Antibody Fv substitutions against an Rrf2 family transcriptional regulator

The target is an Rrf2 family transcriptional regulator from Bacteroidota: MFSKACKYAINAMTYIATLPKERDRVGLKEISKEINSPEAFTAKILQVLVKDHLLTSIKGPNGGFMMRGKSEEIFLGQIVEAIDGDVLFTGCALGLEHCNGHHPCAVHHKFKAIRDHLAGMLMTTSLKEVAFGINNGTNFLRS

The starting Fv, numbered sequentially along each chain: VH: QVQLVQSGAEVKKPGASVKVSCKAFGYNFTSGKMHWVRQAPGQGLEWVGWIKPDDGDTNYAQKFQGRVTMTRDTSISTAYMELSRLRSDDTAVYYCARGYGDAQNLAIWGQGTMVTVSS VL: DIQMTQSPSSVSASVGDRVTIACRASESIRFLLNWYQQRPGKAPQLLIYAAILLHSGVPSRFSGSGSGTDFTLTINSLQPEDFATYYCQQYLSSRFTFGGGTKLEIK

This is the structural model for those sequences.
């Protein structure tokens, strides 16, 4: 499952990706309202995304956040990695700190197969595809 | 099934131009990007550039700026790469390649087009 | 542009051996790296994407590892059909770059 911070990060990036081309940036308050997250928490998430080069922060009275690249070139897995690190790609289902291919837990091999399919979906689904599905009313995380 | 079929081999003299075609089957041609990759005999893979079939936007490797033009015809699901002012070191197999949807992993490759430049 | 350096340029190994091939990026590409196999006379085929994920139909003896600047392709229990040249390729930048290739020769 995604962490709380990761869910908000995906929602924030998706919202920014749905904006019309005329809008090159969006403020913290608007993002916070749209994703229904407190401003302080949203600011922390957005700063992580800026640090990992998924967003650009612009200072000043007309400042805000904008994507640092095209939505068709940003993949869900990059957002997950920026917020949660590689846990979804390498973590154990049972949470065992010593579980790995060397010392597998009871479900390691079955869980690895499922985790790799999820990681594959995350790394091949662009932010543009998610935003297009939202604007069109089609599914987004089920494919 | 998804398939890319390229035009046949070409023999050209130095200074000429060549235009290679890549016809797509079995997917939405206007999604994603079409890449062009070349390989000189006995050499490695060299990225030439890409075109977005939906709007015609392109990006070329610096080495080919000013000599390569990529175009497409969406009515026949075909991408083109034209290389001008040919030199003998442009002799190579030219591939078109792409991913599924917006994916940036080149899962789908054409069969390649041999272009020979000789005096 | 981001430079990709592969090593070694060639390697000879026997069937059943474990082989590793290295790829180094000139700057961090995080995990945005692909590996390709090219058999003689054939177009390249995707093996691994996102540094570690096996493409559909690729045998489990292939694996990828690494992130940032240092990446490894590993072939466990080398088979005769694995005689090929292997290329890494970064896609952090919209301008793709390939490694120089590693030719794997079967003794």
């Amino acid at each position: 499952m995604f962490s709380k911070a990761c869910k908000y990060a995906i929602n924030a990036m998706t919202y920014i990706a749905t904006l019309p081309k005329e809008r090159d940036r969006v403020g913290l308050k608007e993002i916070s309202k749209e994703i229904n997250s407190p401003e302080a928490f949203t600011a922390k998430i957005l700063q992580v995304l800026v640090k990992d080069h998924l967003l650009t922060s612009i200072k000043g009275p007309n400042g805000g956040f904008m994507m640092r690249g095209k939505s068709e070139e940003i993949f869900l897995g990059q957002i997950v990695e920026a917020i949660d690190g590689d846990v979804l790609f390498t973590g154990c289902a049972l949470g065992l700190e010593h579980c790995n291919g060397h010392h597998p837990c009871a479900v390691h091999h079955k869980f690895k197969a499922i985790r790799d399919h999820l990681a594959g979906m995350l790394m091949t689904t662009s932010l543009k595809e998610v935003a297009f599905g939202i604007n069109n009313g089609t599914n987004f995380l089920r494919s | 099934q998804v398939q890319l079929v390229q035009s046949g081999a070409e023999v050209k003299k130095p200074g000429a131009s060549v235009k290679v075609s890549c016809k797509a089957f079995g997917y939405n041609f206007t999604s994603g990007k079409m890449h062009w990759v070349r390989q000189a005999p006995g050499q490695g893979l060299e990225w030439v550039g890409w075109i977005k079939p939906d709007d015609g936007d392109t990006n070329y490797a610096q080495k080919f700026q000013g000599r390569v033009t990529m175009t497409r015809d969406t009515s026949i699901s075909t991408a083109y790469m034209e290389l001008s002012r040919l030199r003998s070191d442009d002799t190579a197999v030219y591939y078109c390649a792409r991913g599924y949807g917006d994916a940036q992993n080149l899962a789908i490759w054409g069969q390649g087009t041999m272009v020979t430049v000789s005096s | 542009d981001i430079q990709m350096t592969q090593s070694p340029s060639s390697v000879s190994a026997s069937v059943g051996d474990r082989v590793t091939i290295a790829c180094r990026a000139s700057e961090s590409i995080r995990f945005l790296l692909n590996w390709y196999q090219q058999r003689p006379g054939k177009a390249p085929q995707l093996l691994i994407y996102a540094a570690i994920l096996l493409h559909s139909g690729v045998p489990s003896r292939f694996s990828g590892s690494g992130s940032g600047t240092d990446f490894t392709l590993t072939i466990n229990s080398l088979q005769p059909e694995d005689f090929a040249t292997y290329y890494c390729q970064q896609y952090l930048s919209s301008r793709f770059t390939f490694g120089g290739g590693t030719k794997l020769e079967i003794k």

All structures and binding outcomes here are computed predictions about the interface, with no experiment behind them.

1. With lysine in place of VH Gln104, the candidate is predicted to bind more weakly than its parent, the starting Fv. The glutamine rests against target Phe75, whereas the lysine variant cannot be placed reliably on the target. A charged side chain may be a poor match for this aromatic contact.

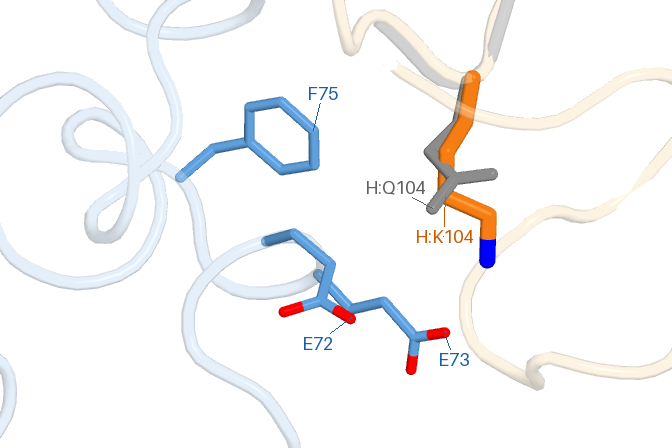
Lysine (orange) in place of VH Gln104 (gray), overlaid on the parent's pose, with target Glu72, Glu73 and Phe75 in blue. The close-ups each come from a single predicted structure, whose polar contacts are dashed; a bond that most other predictions lack is treated as absent in the text.

2. Tryptophan in place of both VL Leu32 and VL Tyr49, with valine in place of VL Ser94, gives weaker predicted binding. In the parent, Leu32 lies against target Gln78, Tyr49 covers target Gly120 and Thr124, and Ser94 grazes target Glu73. Two large rings could crowd these helical surfaces, but there is no dependable model of the complex, and no one substitution can be blamed.

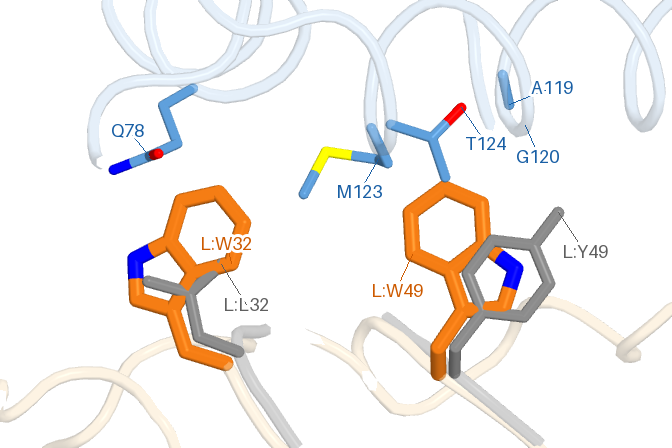
Tryptophan in place of VL Tyr49 and Leu32, overlaid on the parent's pose near target Gln78, Gly120 and Thr124.

3. This candidate has asparagine in place of VH Asp102, arginine in place of VL Tyr49 and valine in place of VL Leu53, and is predicted to bind more weakly. Asp102 hydrogen-bonds to target Ser126, while Tyr49 and Leu53 lie along the target helix from Asp116 to Thr124. The new arrangement is uncertain, so the loss could come from either patch.

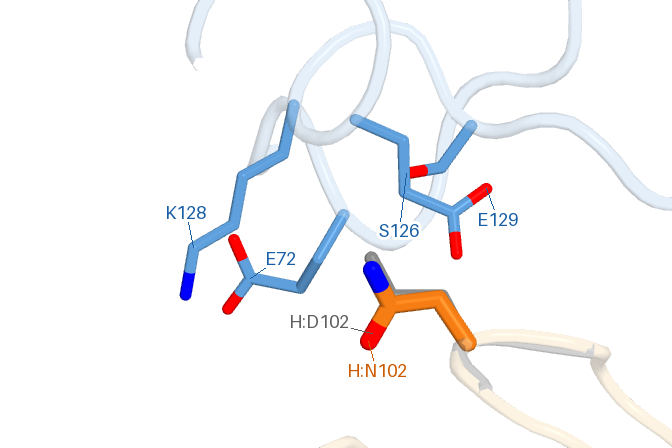
Asparagine in place of VH Asp102, overlaid on the parent's pose near target Ser126 and Glu129.

4. Methionine in place of VH Asp102, asparagine in place of VH Ala103 and threonine in place of VL Leu32 together weaken predicted binding. No trustworthy pose emerges. Methionine gives up the carboxylate facing target Ser126, asparagine needs more room than alanine against target Thr124, and threonine offers less surface to target Gln78. Any of these could contribute.

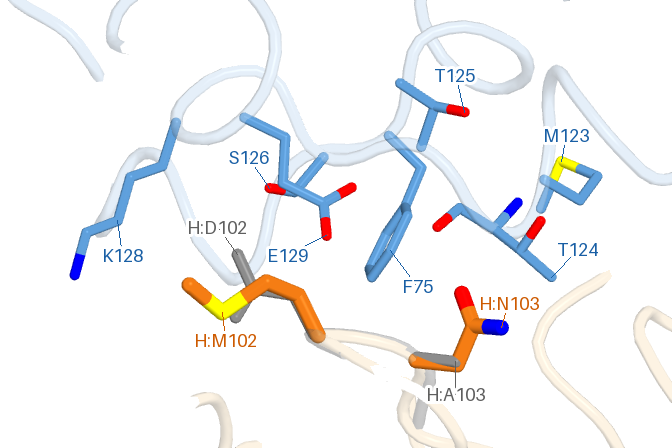
Methionine in place of VH Asp102 and asparagine in place of VH Ala103, overlaid on the parent's pose near target Thr124, Ser126 and Glu129.

5. With glutamate in place of VH Asp54, the Fv is predicted to bind more tightly. Both acids form a salt bridge from CDR-H2 to target Lys128, so the contacts alone do not explain the gain. The extra methylene may let the charges meet with less strain. This candidate becomes the parent.

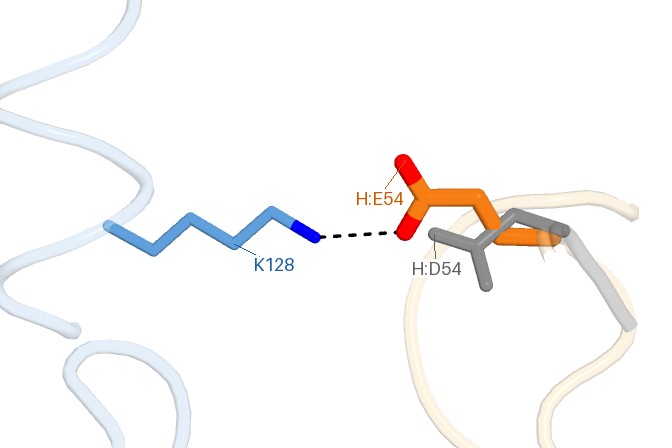
Glutamate in place of VH Asp54, beside target Lys128.

6. Histidine in place of VH Asp102 makes predicted binding much weaker. In the parent, this CDR-H3 aspartate nestles among target Glu72, Phe75, Ser126 and Glu129, with a hydrogen bond to Ser126 and a backbone hydrogen bond to Glu129. The histidine variant has no well-defined binding mode. The aspartate's compact shape and hydrogen bonding probably outweigh any repulsion from the nearby Glu129 carboxylate.

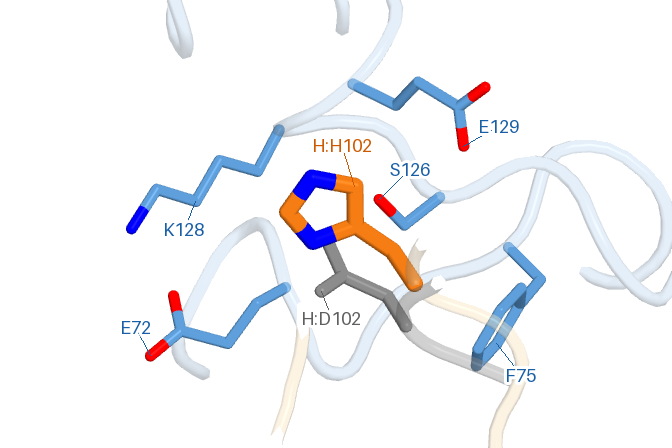
Histidine in place of VH Asp102, among target Glu72, Phe75, Ser126 and Glu129.

7. The candidate with isoleucine in place of VL Tyr49 is predicted to bind much more weakly. This framework tyrosine lies over target Gly120, where the lack of a side chain leaves the helix backbone accessible. Isoleucine branches close to its own backbone and may fit that spot badly, though the modelled complex is too uncertain to confirm it.

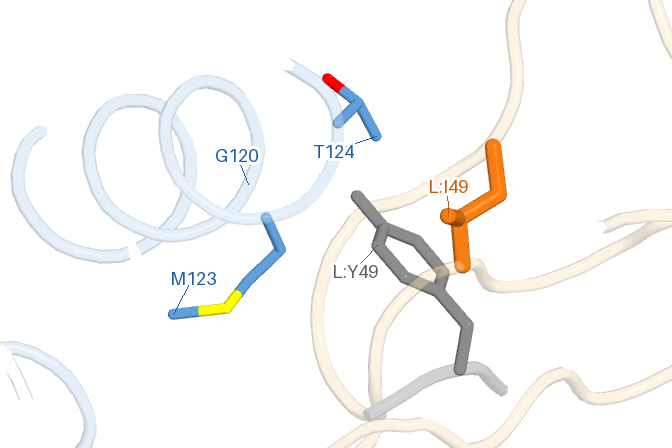
Isoleucine in place of VL Tyr49, with target Gly120, Met123 and Thr124.

8. Combining leucine in place of VH Thr30, lysine in place of VH Gln104 and lysine in place of VL Arg30 gives much weaker predicted binding. Thr30 has no lasting contact with the target, Gln104 meets target Phe75, and Arg30 forms salt bridges with target Asp52 and Glu81. The new contacts cannot be assigned. Lys104 is a suspect because it was unfavorable alone in candidate 1, but the others may add to the loss.

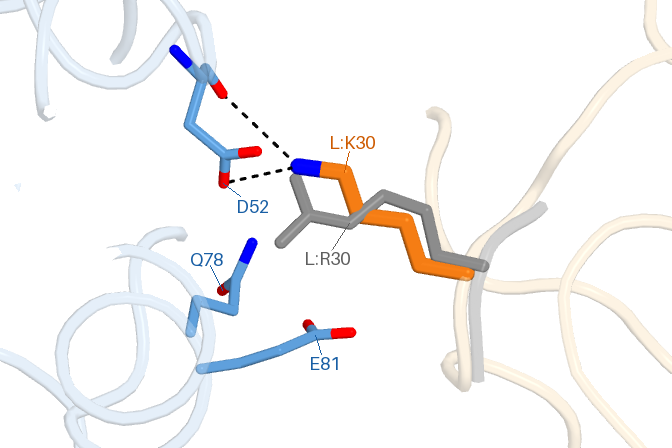
Lysine in place of VL Arg30, with target Asp52, Gln78 and Glu81.

9. With arginine in place of VH Glu54, the Fv is expected to bind much more weakly. The substitution removes the salt bridge to target Lys128 and would set two positive charges side by side. No reliable pose remains, but since both aspartate and glutamate make the bridge, charge reversal is the likely cause.

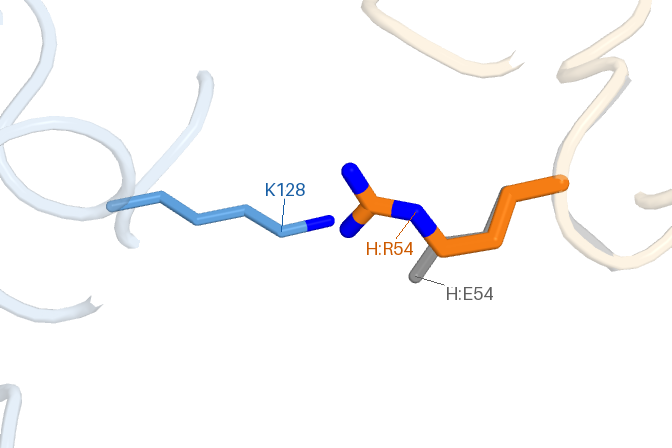
Arginine in place of VH Glu54, overlaid on the parent's pose beside target Lys128.

10. Tyrosine in place of VL Arg30 greatly weakens predicted binding. The CDR-L1 arginine pairs with target Asp52 and Glu81 and also hydrogen-bonds to the Asp52 backbone. Where the tyrosine variant would sit is unclear, but a neutral ring cannot form salt bridges, which suggests this acidic patch needs a positive partner.

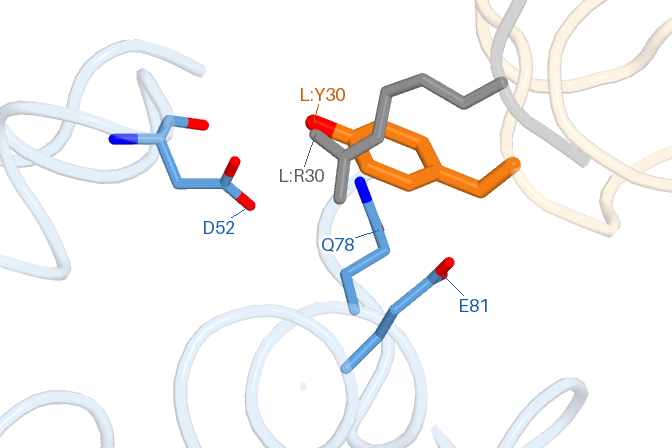
Tyrosine in place of VL Arg30, with target Asp52, Gln78 and Glu81.

11. With arginine in place of VL Phe31, the candidate is predicted to bind much more tightly. The phenylalanine leans on target Glu81 and Met123. Arginine lies against target Glu81 and Phe89 and forms salt bridges with Glu81 and Asp86, so it probably gains by matching the local charge while still offering a long side chain for packing. Elsewhere, VL Tyr49 picks up contact with target Thr124, and VL Ser94 gains a hydrogen bond to target Glu73. Arg31 is carried forward.

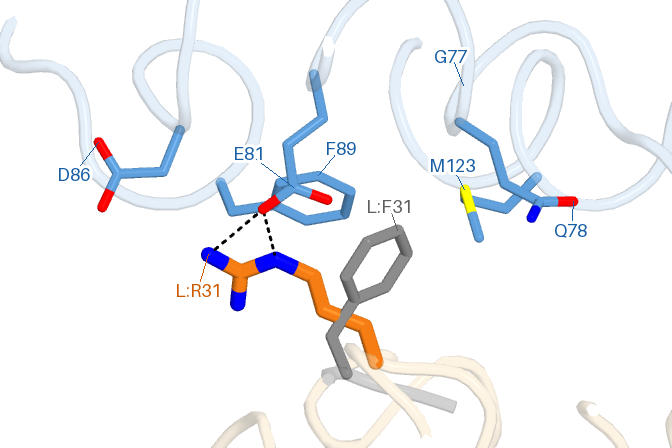
Arginine in place of VL Phe31, with target Glu81, Asp86, Phe89 and Met123.

12. Glutamate in place of VH Asp57, proline in place of VH Tyr100 and histidine in place of VL Arg31 yield an Fv predicted to bind more weakly. Glu57 keeps the salt bridge to target Lys70 but comes near the like charge of target Glu72. Neither residue at VH position 100 touches the target consistently. His31 stays against target Phe89 but trades the salt bridges to target Glu81 and Asp86 for hydrogen bonds, and VL Ser94 loses its bond to target Glu73. Poorer charge matching is a plausible cause, though the substitutions cannot be separated.

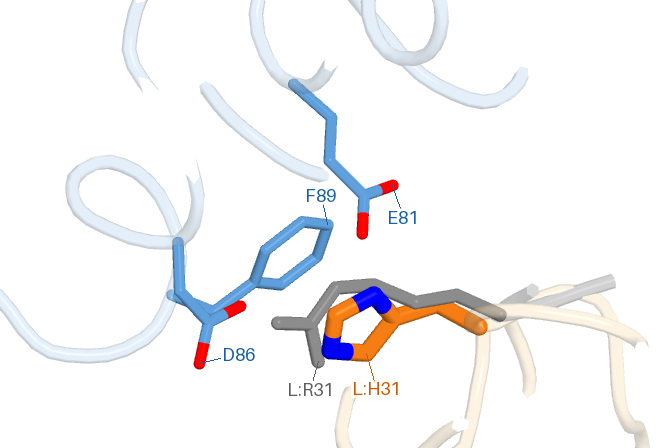
Histidine in place of VL Arg31, with target Glu81, Asp86 and Phe89.

13. With glutamate in place of VH Lys52, tyrosine in place of VL Arg31 and lysine in place of VL Ser94, predicted binding is much weaker. The complex cannot be modelled with confidence. Glu52 would face target Glu72, formerly the lysine's salt-bridge partner, and tyrosine cannot pair ionically with target Glu81 and Asp86. The serine that bonds to target Glu73 is also gone, so several losses may add up.

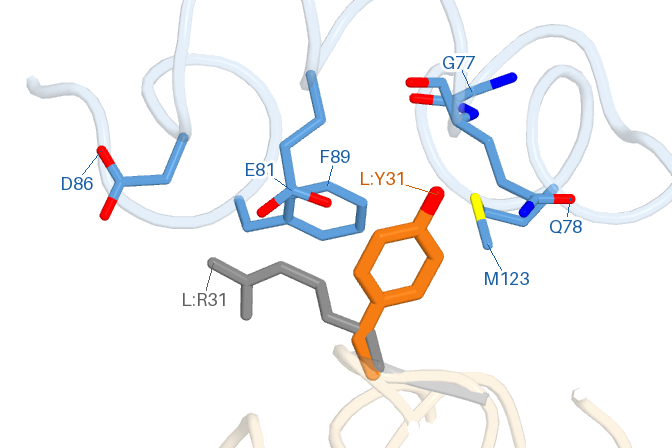
Tyrosine in place of VL Arg31, overlaid on the parent's pose near target Glu81, Asp86 and Phe89.

14. Threonine in place of VL Ile52 leaves predicted binding about the same. The CDR-L2 isoleucine sits against target Phe89, which threonine only brushes, while VL Arg30 gains a contact with target His53. Either the changes offset each other or the isoleucine contributes little. The parent keeps Ile52.

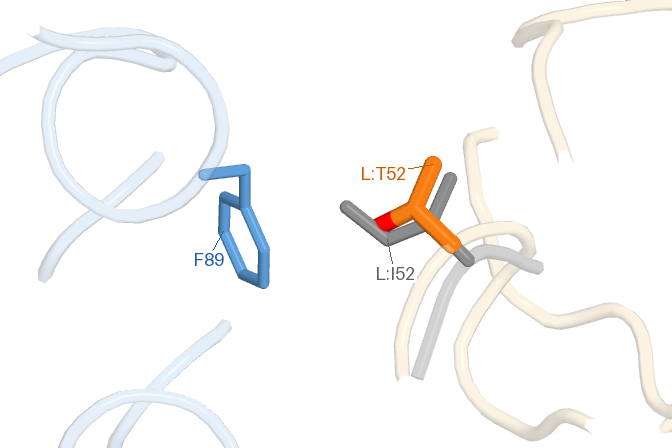
Threonine in place of VL Ile52, beside target Phe89.

15. This candidate has lysine in place of VL Arg30, leucine in place of VL Tyr49 and arginine in place of VL Leu92, and is predicted to bind more tightly. Lys30 preserves the salt bridge to target Asp52 and the hydrogen bond to its backbone. Leu49 only skims target Met123 and Thr124, where tyrosine covered Gly120 and Thr124. In CDR-L3, Arg92 just reaches target His53, whereas leucine had no steady partner. These contacts do not explain the gain, although extra positive charge may suit this largely acidic site. All three substitutions pass into the parent.

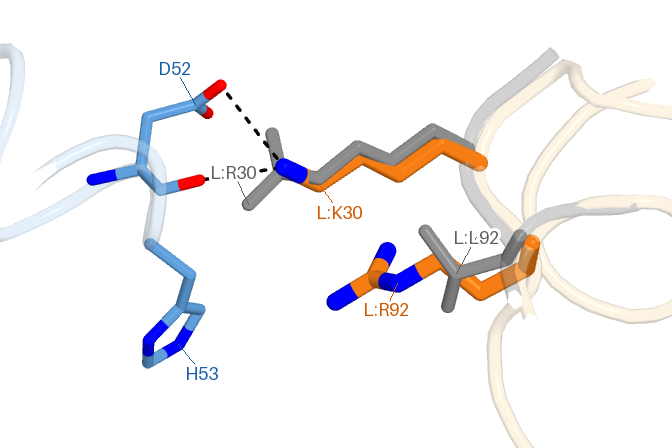
Lysine in place of VL Arg30 and arginine in place of VL Leu92, with target Asp52 and His53.

16. Asparagine in place of VH Gly26, aspartate in place of VL Arg92 and proline in place of VL Ser94 give an Fv predicted to bind much more weakly. VH position 26 has no stable target contact before or after, and Asp92 loses the light touch on target His53. Pro94 meets target Glu73 without the serine's hydrogen bond, and VL Lys30 loses its salt bridge to target Asp52. Those lost polar contacts may account for the drop, but no single substitution is isolated.

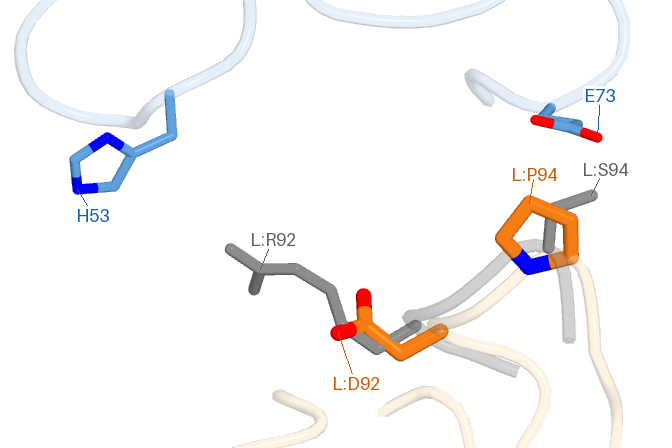
Proline in place of VL Ser94 and aspartate in place of VL Arg92, with target His53 and Glu73.

The best design overall is candidate 15: VH: QVQLVQSGAEVKKPGASVKVSCKAFGYNFTSGKMHWVRQAPGQGLEWVGWIKPEDGDTNYAQKFQGRVTMTRDTSISTAYMELSRLRSDDTAVYYCARGYGDAQNLAIWGQGTMVTVSS VL: DIQMTQSPSSVSASVGDRVTIACRASESIKRLLNWYQQRPGKAPQLLILAAILLHSGVPSRFSGSGSGTDFTLTINSLQPEDFATYYCQQYRSSRFTFGGGTKLEIK

It differs from the start by VH Glu54 and VL Lys30, Arg31, Leu49 and Arg92. It is predicted to bind much more tightly than the starting Fv, and its interface is modelled with confidence.

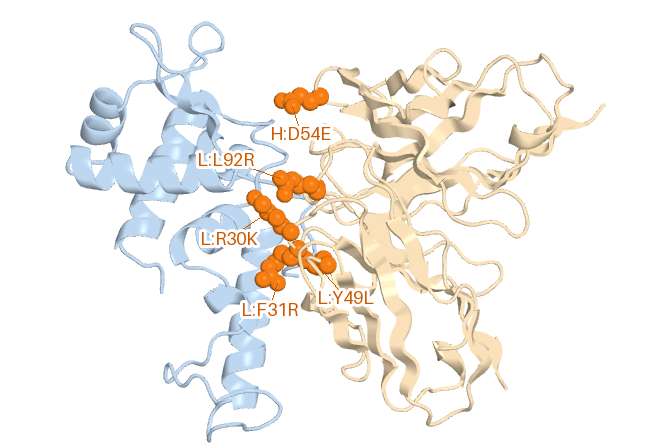
The whole final complex, with the target in pale blue, the Fv in pale orange and the side chains that differ from the start as orange spheres.

Against this target, the predictions chiefly favor matching charge patch by patch. In CDR-L1, that means arginine at VL 31 beside target Glu81, Asp86 and Phe89, and lysine or arginine at VL 30 for target Asp52. In CDR-H2, it means an acid at VH 54, preferably glutamate, for target Lys128. VH Lys33, Lys52 and Asp57 pair with target Glu73, Glu72 and Lys70 respectively, though none was varied alone.

The predictions also favor keeping the compact VH Asp102 at target Ser126 and the neutral VH Gln104 at target Phe75. With less direct support, they favor a small VH Ala103, a hydrogen-bonding VL Ser94, and leucines at VL 32 and 53 against the target helices. VL 49 accepts tyrosine, or leucine in the context of candidate 15. The clearest things to avoid are a positive charge at VH 54 or 104, histidine at VH 102, isoleucine at VL 49 and tyrosine at VL 30.